Side-chain swaps in a minibinder against a fungal translationally-controlled tumor protein homolog

The binder covered a helical surface of the translationally-controlled tumor protein homolog from Dikarya, where valine and isoleucine side chains lay among several lysines. It was 81 residues long and faced this surface with its second and third helices. All structures and outcomes were computed, and nothing was measured in a laboratory.

Target sequence: MIIYNDIFSGDELLSDAYDLKLVDDVIYEADCAMVKVGGDNIDIGANPSAEDGDDDVEDGSEIVNNVVHSFRLQPTGFDKKSFVTYIKAYMKAVKAKLSESDPEAVPVFEKGAQAYVKKVIGSFKDWEFFTGESMDPDAMIIMLNYREDGTTPFVAIWKHGVKAEKI

Starting binder sequence: QRSREEFREELLEIMRALLAYMRILGERHGIDDDFDFDGEFYLDLFEIFAEDGDYDEEEAEDLFELFLEEFEEFLEEVRRQ

Computed backbone of the complex, before any changes:
């Protein structure tokens, strides 16, 4: 099993339990699923003052994104300005590490990253953003969107922002 | 007051002119095109905002300010020659 750890925070962000697709040479995209977690409670629970005459009973389970839940990814938010400011700093930090470890990857990362960021900005309202578990503001921001079917969520992580750890 | 579209076009014209100038200076001083590449990125973002129709004047000013910060860093590099 391979875990992908953030090169800056050390947070576990994703694993090879998910099918990864390489996009623009710089992004791993992985399809997610909405899954039910918990739910050993009957007729919940979230509603201690049950309303009269309805049966919108909830069993205490939650519908969650499996990747967000499994890796304890934490919601965060951006506007376009804060995202551009963040991503420029992040790309510079990744480039600095690549310049030391794999200089030939630097041009690949720069070109692909700009291409992918333009796609994110071009549909910015459709994207959700998460930190890793530690909520390190200088580490990777995991990006989430939906496939063209409108129902399949996926996450995007930077290939050059993670280290693969065989466990 | 000028229209939003006129304001955007003025900023775009300025960005394009500064980019052309950066290319000339970079070539003359042997400076890598990192700042020129970053300038093209901001220009592309500006054009994407305009096509989206969700563009507002504050976002345009913010993006232009970020571009100007890159331009100033480039000028400082030129002076270090």
């Amino acid at each position: 099993m391979i875990i992908y750890n953030d090169i800056f925070s050390g947070d576990e962000l994703l694993s090879d339990a998910y099918d990864l697709k390489l996009v623009d040479d710089v992004i791993y995209e992985a399809d997610c699923a909405m899954v039910k977690v918990g739910g050993d409670n009957i007729d919940i629970g979230a509603n201690p003052s049950a309303e009269d005459g309805d049966d919108d009973v909830e069993d205490g389970s939650e519908i969650v994104n499996n990747v967000v839940h499994s890796f304890r990814l934490q919601p965060t938010g951006f506007d376009k300005k804060s995202f551009v400011t963040y991503i420029k700093a992040y790309m510079k930090a990744v480039k600095a590490k690549l310049s030391e470890s794999d200089p030939e990857a630097v041009p690949v990362f720069e070109k692909g990253a700009q291409a992918y960021v333009k796609k994110v900005i071009g549909s910015f309202k459709d994207w959700e953003f998460f930190t890793g578990e530690s909520m390190d503001p200088d580490a990777m921001i995991i990006m989430l969107n939906y496939r063209e079917d409108g129902t399949t969520p996926f996450v995007a992580i930077w290939k050059h922002g993670v280290k693969a750890e065989k466990i | 007051q000028r229209s939003r579209e006129e304001f955007r076009e003025e900023l775009l014209e300025i960005m394009r002119a500064l980019l052309a100038y950066m290319r000339i200076l970079g070539e003359r001083h042997g400076i890598d095109d990192d700042f020129d590449f970053d300038g093209e990125f901001y220009l592309d973002l500006f054009e994407i905002f305009a096509e989206d129709g969700d563009y507002d004047e504050e976002e345009a000013e913010d993006l232009f300010e970020l571009f100007l910060e890159e331009f100033e860093e480039f000028l400082e590099e030129v002076r270090r020659q």

Each mutant was made from, and compared with, the best design so far, called the template. All swaps were in the binder, and residues cited with numbers of 80 or above belonged to the target.

Mutant p.Tyr42Ser/p.Leu45Phe/p.Phe49Leu altered helix 2, where Tyr42 had rested on target Lys88, Leu45 on Val84, Lys118 and Ile121, and Phe49 on Lys80 and Ile121. It was predicted to bind much more weakly. No reliable pose emerged, but reshaping three packing residues together may have spoiled the fit.

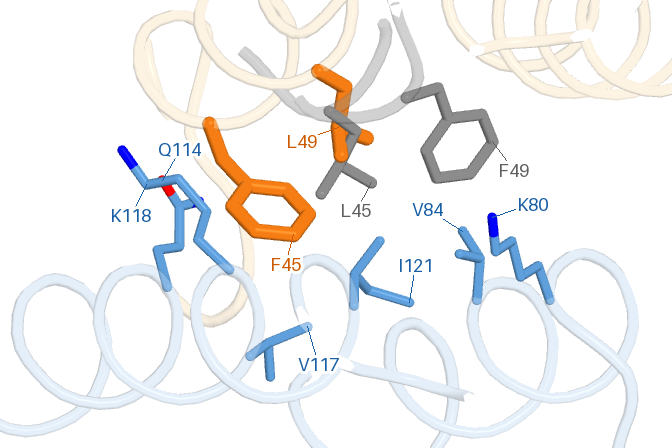
Swaps p.Leu45Phe/p.Phe49Leu overlaid on the template pose near target Lys80, Val84, Lys118 and Ile121, with old side chains gray, new ones orange and target residues blue. Throughout, dashed lines are the polar contacts of just the one model drawn; the text goes by what most predictions agree on, which may be fewer bonds.

In p.Phe41Arg/p.Asp54Asn/p.Glu59Val, the original phenylalanine had lain against target Gln114, Val117 and Lys118, while Asp54 and Glu59 had paired with Lys125 and Lys80. The predicted effect was strongly negative, and the binder could not be placed with confidence. Removing two acids and adding an arginine probably suited the lysine-rich surface poorly.

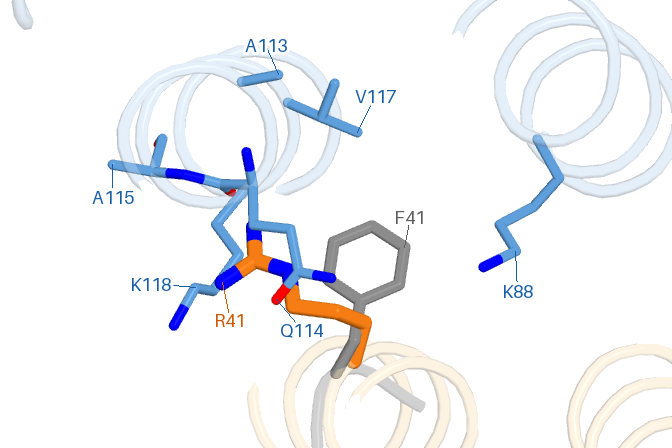
Swap p.Phe41Arg overlaid on the template pose beside target Gln114, Val117 and Lys118.

Of the residues replaced in p.Arg23Glu/p.Leu43Ile/p.Phe49Ile, only Phe49 had steadily touched the target, at Lys80 and Ile121. This mutant was predicted to bind more tightly and became the template. Ile49 kept both partners, and helix 3 gained packing from Glu59, Leu63 and Leu66 onto target Lys80, Val84 and Lys81, respectively. The smaller side chain perhaps let that helix settle closer, although no swap was tested alone.

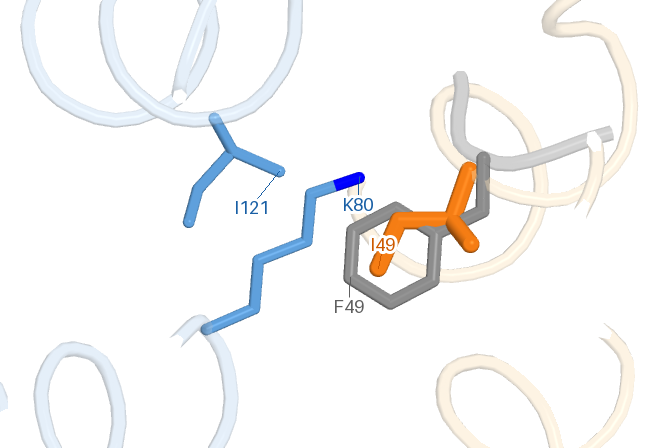
Swap p.Phe49Ile with target Lys80 and Ile121.

Mutant p.Ile49Leu/p.Leu66Gln changed that isoleucine, next to target Lys80 and Ile121, and a helix 3 leucine that had covered Lys81 and Val84. The pair was computed to be highly unfavorable. Leu49 retained its partners, but Gln66 only grazed the target, and Leu63's packing and the salt bridges from Glu59 and Glu65 disappeared. A polar amide over target Val84 may have loosened helix 3.

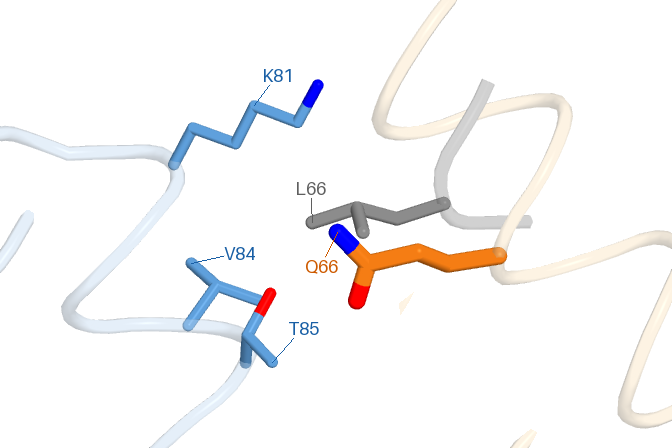
Swap p.Leu66Gln with target Lys81, Val84 and Thr85.

The single swap p.Leu63Met replaced a helix 3 residue that had sat against target Val84. Its predicted effect was positive, and it was carried forward. Met63 reached both Val84 and Lys81, while binder Leu66 lost its contact with Lys81. The longer, more flexible methionine probably fitted this spot better.

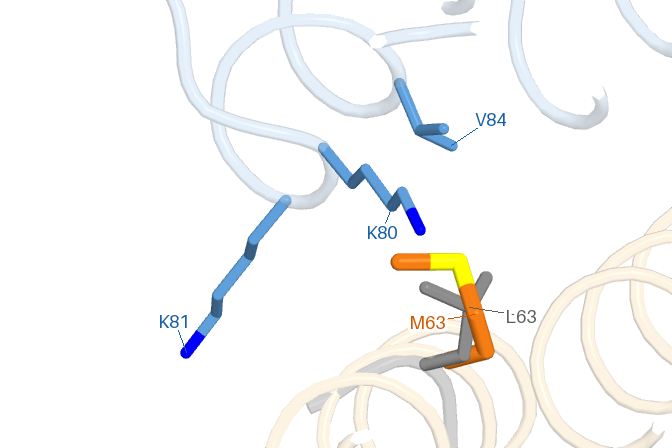
Swap p.Leu63Met with target Lys80, Lys81 and Val84.

Before p.Phe37Met/p.Asp62Glu, Phe37 in helix 2 had made no lasting target contact, whereas Asp62 in helix 3 had both packed and formed a salt bridge with target Lys81. The mutant was predicted to bind more weakly. Met37 brushed Gln114, Glu62 kept the packing without the bridge, and binder Asp34 came near the similarly charged target Glu110. Either electrostatic change could have contributed.

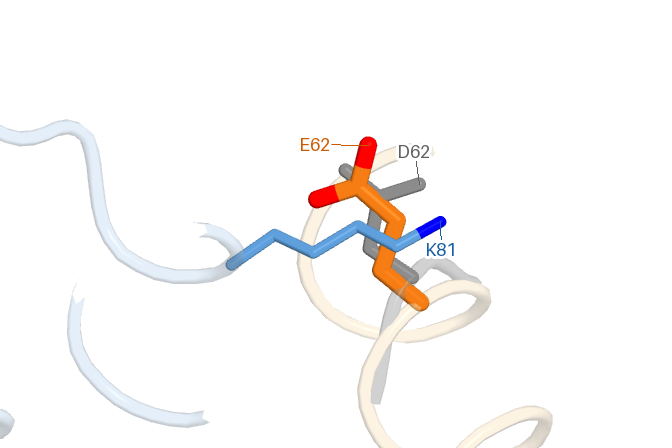
Swap p.Asp62Glu with target Lys81.

Mutant p.Phe37Leu/p.Asp38Met replaced the same phenylalanine and its neighbor, which had lightly touched target Gln114. It was computed to be favorable and became the template. Both new side chains skimmed Gln114, and Met38 also skimmed Lys88. Binder Asp34 gained a salt bridge to target Lys95 while approaching Glu110, but Asp54 lost its bridge to Lys125 and Met63 its packing on Lys81. These mixed changes did not clearly explain the gain.

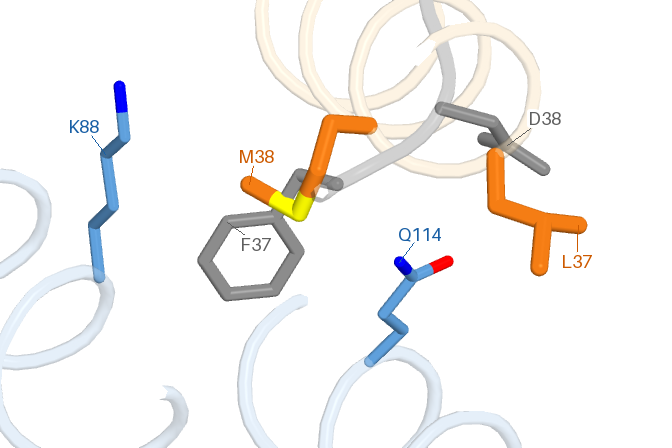
Swaps p.Phe37Leu/p.Asp38Met near target Lys88 and Gln114, with the old binder overlaid on the new pose.

Both acids exchanged in p.Asp62Gln/p.Glu65Trp had formed salt bridges from helix 3 to target Lys81. The result was predicted to bind far more weakly. Gln62 still lay against the lysine, while Trp65 found no stable partner. Leaving Lys81 without either countercharge was the likely cost.

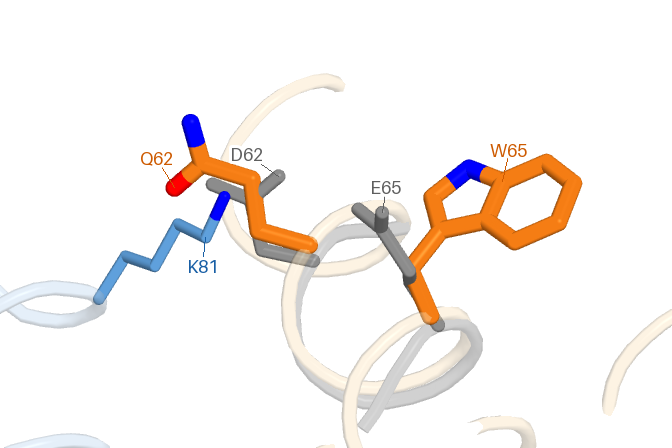
Swaps p.Asp62Gln/p.Glu65Trp with target Lys81.

In p.Met38His/p.Asp44Trp, the outgoing methionine had faintly touched target Lys88 and Gln114, and the aspartate had held Lys118 through packing and a salt bridge. The predicted effect was large and negative. With no dependable pose to inspect, loss of that charge pair and the added bulk remained only possible causes.

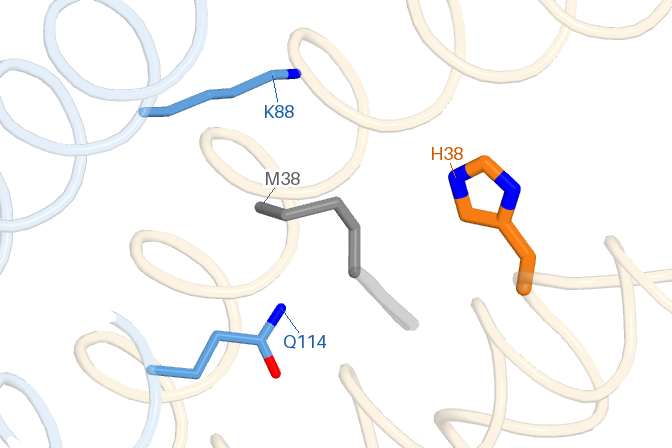
Swap p.Met38His overlaid on the template pose near target Lys88 and Gln114.

Swap p.Leu45Ile moved the branch point of a side chain nestled among target Val84, Lys118 and Ile121. Predicted binding was essentially unchanged, so the template kept leucine. Ile45 lost Val84 but held the other two, and binder Met63 regained target Lys81, perhaps in compensation.

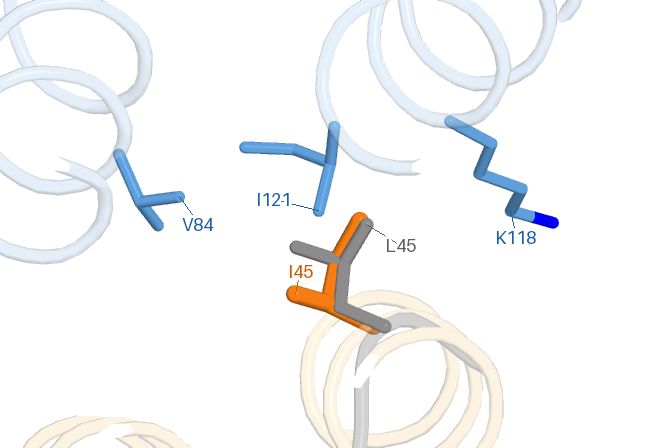
Swap p.Leu45Ile with target Val84, Lys118 and Ile121.

Mutant p.Met63Leu/p.Glu70Asp altered two helix 3 residues, the first packed against target Val84 and the second bridged to Lys88. It was computed to be very unfavorable. Both interactions survived, so the contacts did not explain the drop. Undoing the earlier methionine gain plausibly contributed, as might the shorter reach of aspartate.

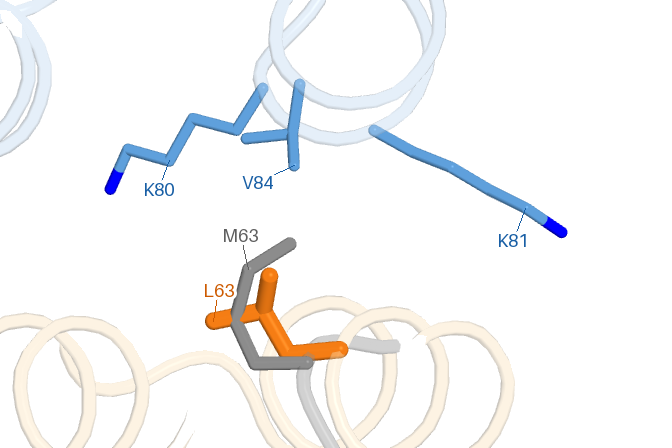
Swap p.Met63Leu with target Lys80, Lys81 and Val84.

The swaps p.Asp62Asn/p.Glu70Thr/p.Glu73Asp involved an acid paired with target Lys81 and two paired with Lys88. Together they had a strongly negative predicted effect. Asn62 kept only its packing, Thr70 and Asp73 made no steady contact, and binder Glu65 and Leu66 lost target Lys81 and Val84. New bridges from Asp52 to target Lys80 and from Asp54 to Lys125 apparently could not offset the losses along helix 3.

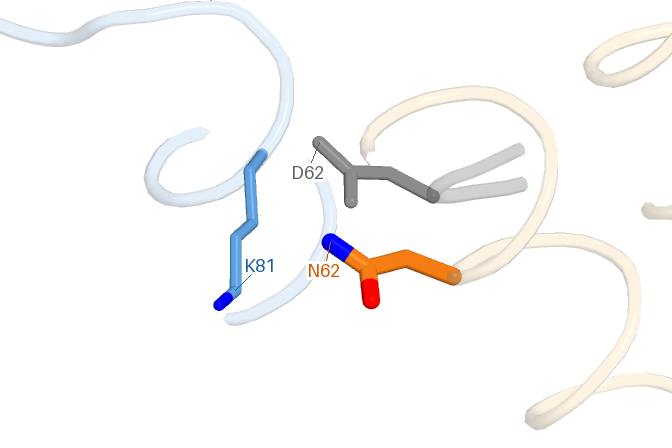
Swap p.Asp62Asn with target Lys81.

On its own, p.Glu70Lys reversed the charge of one salt-bridge partner of target Lys88. This mutant was predicted to bind much more weakly, and its placement was uncertain. Repulsion between the two lysines, where there had been attraction, was the simplest inference.

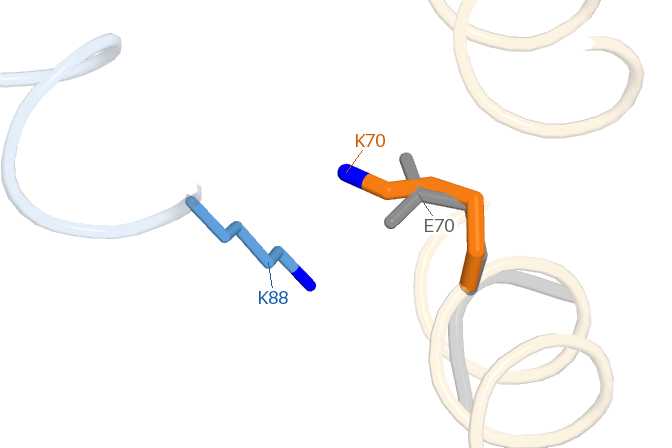
Swap p.Glu70Lys overlaid on the template pose beside target Lys88.

Mutant p.Asp34Pro/p.Asp44Gly replaced two helix 2 acids: Asp34 had bridged to target Lys95 close to Glu110, and Asp44 had packed and paired with Lys118. The combination was computed to be highly unfavorable. The binder adopted a different pose, with Pro34 just brushing Lys95, Glu110 and Gln114, and Gly44 lacking a steady partner. Both salt bridges were gone, and proline and glycine may also have destabilized the helix.

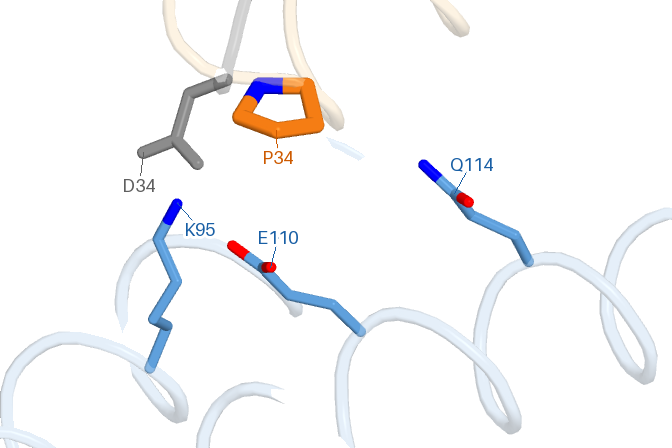
Swap p.Asp34Pro with target Lys95, Glu110 and Gln114.

In p.Leu37Lys/p.Phe41Leu, the old leucine had scarcely reached target Gln114, while the phenylalanine had covered Gln114, Val117 and Lys118. The mutant was predicted to bind more tightly and was adopted as the template. Lys37 packed and formed a salt bridge with target Glu110, and made a backbone hydrogen bond with Gln114. Leu41 kept Gln114 and Lys118, binder Leu45 took over Val117, and Asp62 lost its bridge to Lys81. Matching an acid on this mostly basic surface probably helped, though the two swaps were not separated.

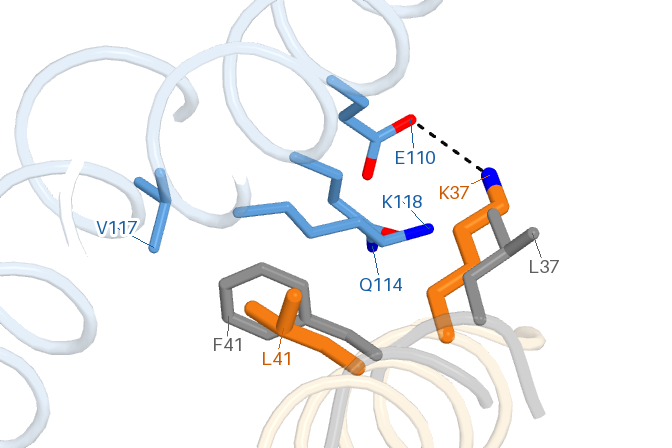
Swaps p.Leu37Lys/p.Phe41Leu with target Glu110, Gln114, Val117 and Lys118.

Mutant p.Asp34Gln/p.Ile49Tyr changed the acid paired with target Lys95 near Glu110 and the isoleucine lying on Lys80 and Ile121. Its predicted effect was sharply negative. Gln34 merely grazed Lys88, and binder Asp32 picked up Lys95. Tyr49 lay on target Gly122 and hydrogen-bonded to the backbone of Ile121 and Gly122, while binder Leu41, Leu45 and Ile48 each lost some packing. The large polar ring may have displaced helix 2, although the other swap could have shared the blame.

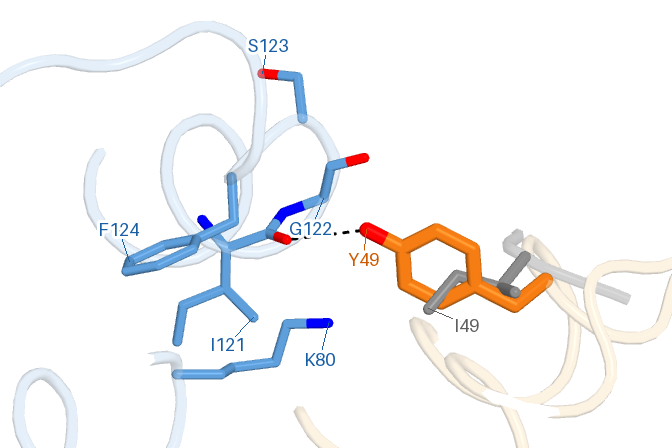
Swap p.Ile49Tyr near target Lys80, Ile121 and Gly122, with the old binder overlaid on the new pose.

Swap p.Glu59Asp shortened a helix 3 acid that had packed and paired with target Lys80. It was computed to be neutral and was not retained. Asp59 preserved both interactions, suggesting that either length served here, although binder Lys37 lost its hydrogen bond to target Gln114.

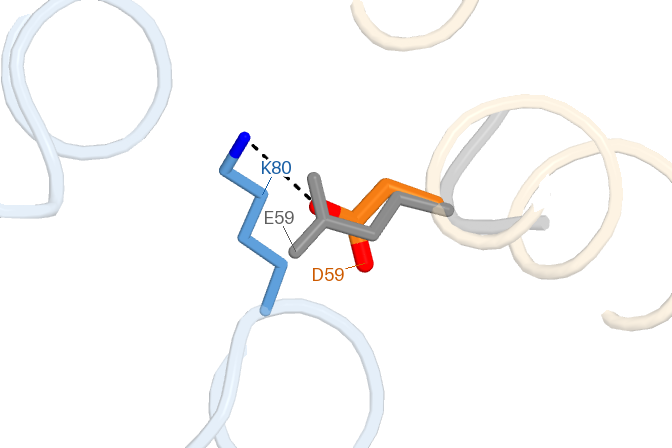
Swap p.Glu59Asp with target Lys80.

The best design overall carried p.Arg23Glu/p.Phe37Lys/p.Asp38Met/p.Phe41Leu/p.Leu43Ile/p.Phe49Ile/p.Leu63Met. It was predicted to bind far more tightly than the starting binder, with a confidently modelled interface.

Final binder sequence: QRSREEFREELLEIMRALLAYMEILGERHGIDDDFDKMGELYIDLFEIIAEDGDYDEEEAEDMFELFLEEFEEFLEEVRRQ

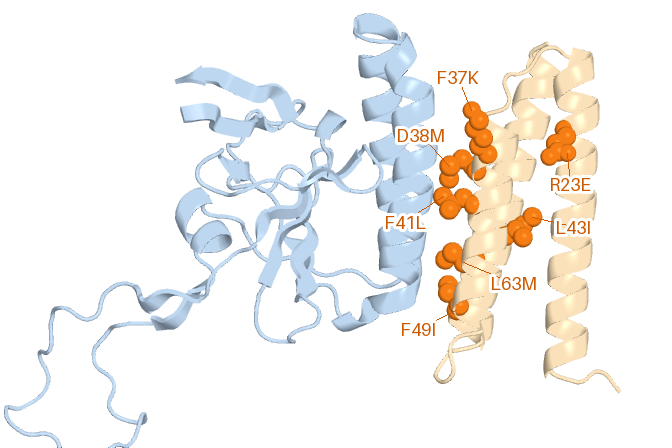
The whole final complex, with the target pale blue, the binder pale orange and side chains that differ from the start as orange spheres.

Taken together, the predictions favored a largely aliphatic center over target Val84, Val117, Ile121 and the neighboring lysine stems. Binder Leu41, Leu45, Ile48, Ile49, Met63 and Leu66 supplied it, alongside Met38 and Tyr42. Single swaps supported methionine over leucine at position 63 and either leucine or isoleucine at 45. Around this center, the favored design matched the target's charges, with Asp34 facing Lys95, Asp44 facing Lys118, either acid at 59 facing Lys80, Asp62 and Glu65 facing Lys81, Glu70 and Glu73 facing Lys88, and Lys37 facing Glu110.

The clearest thing to avoid, by prediction, was lysine at binder position 70. On the less direct evidence of combined swaps, the predictions also disfavored removing the acids that faced target lysines, changing their length at 62, 70 or 73, placing arginine at 41, tyrosine at 49 or glutamine at 66, and putting proline or glycine into helix 2.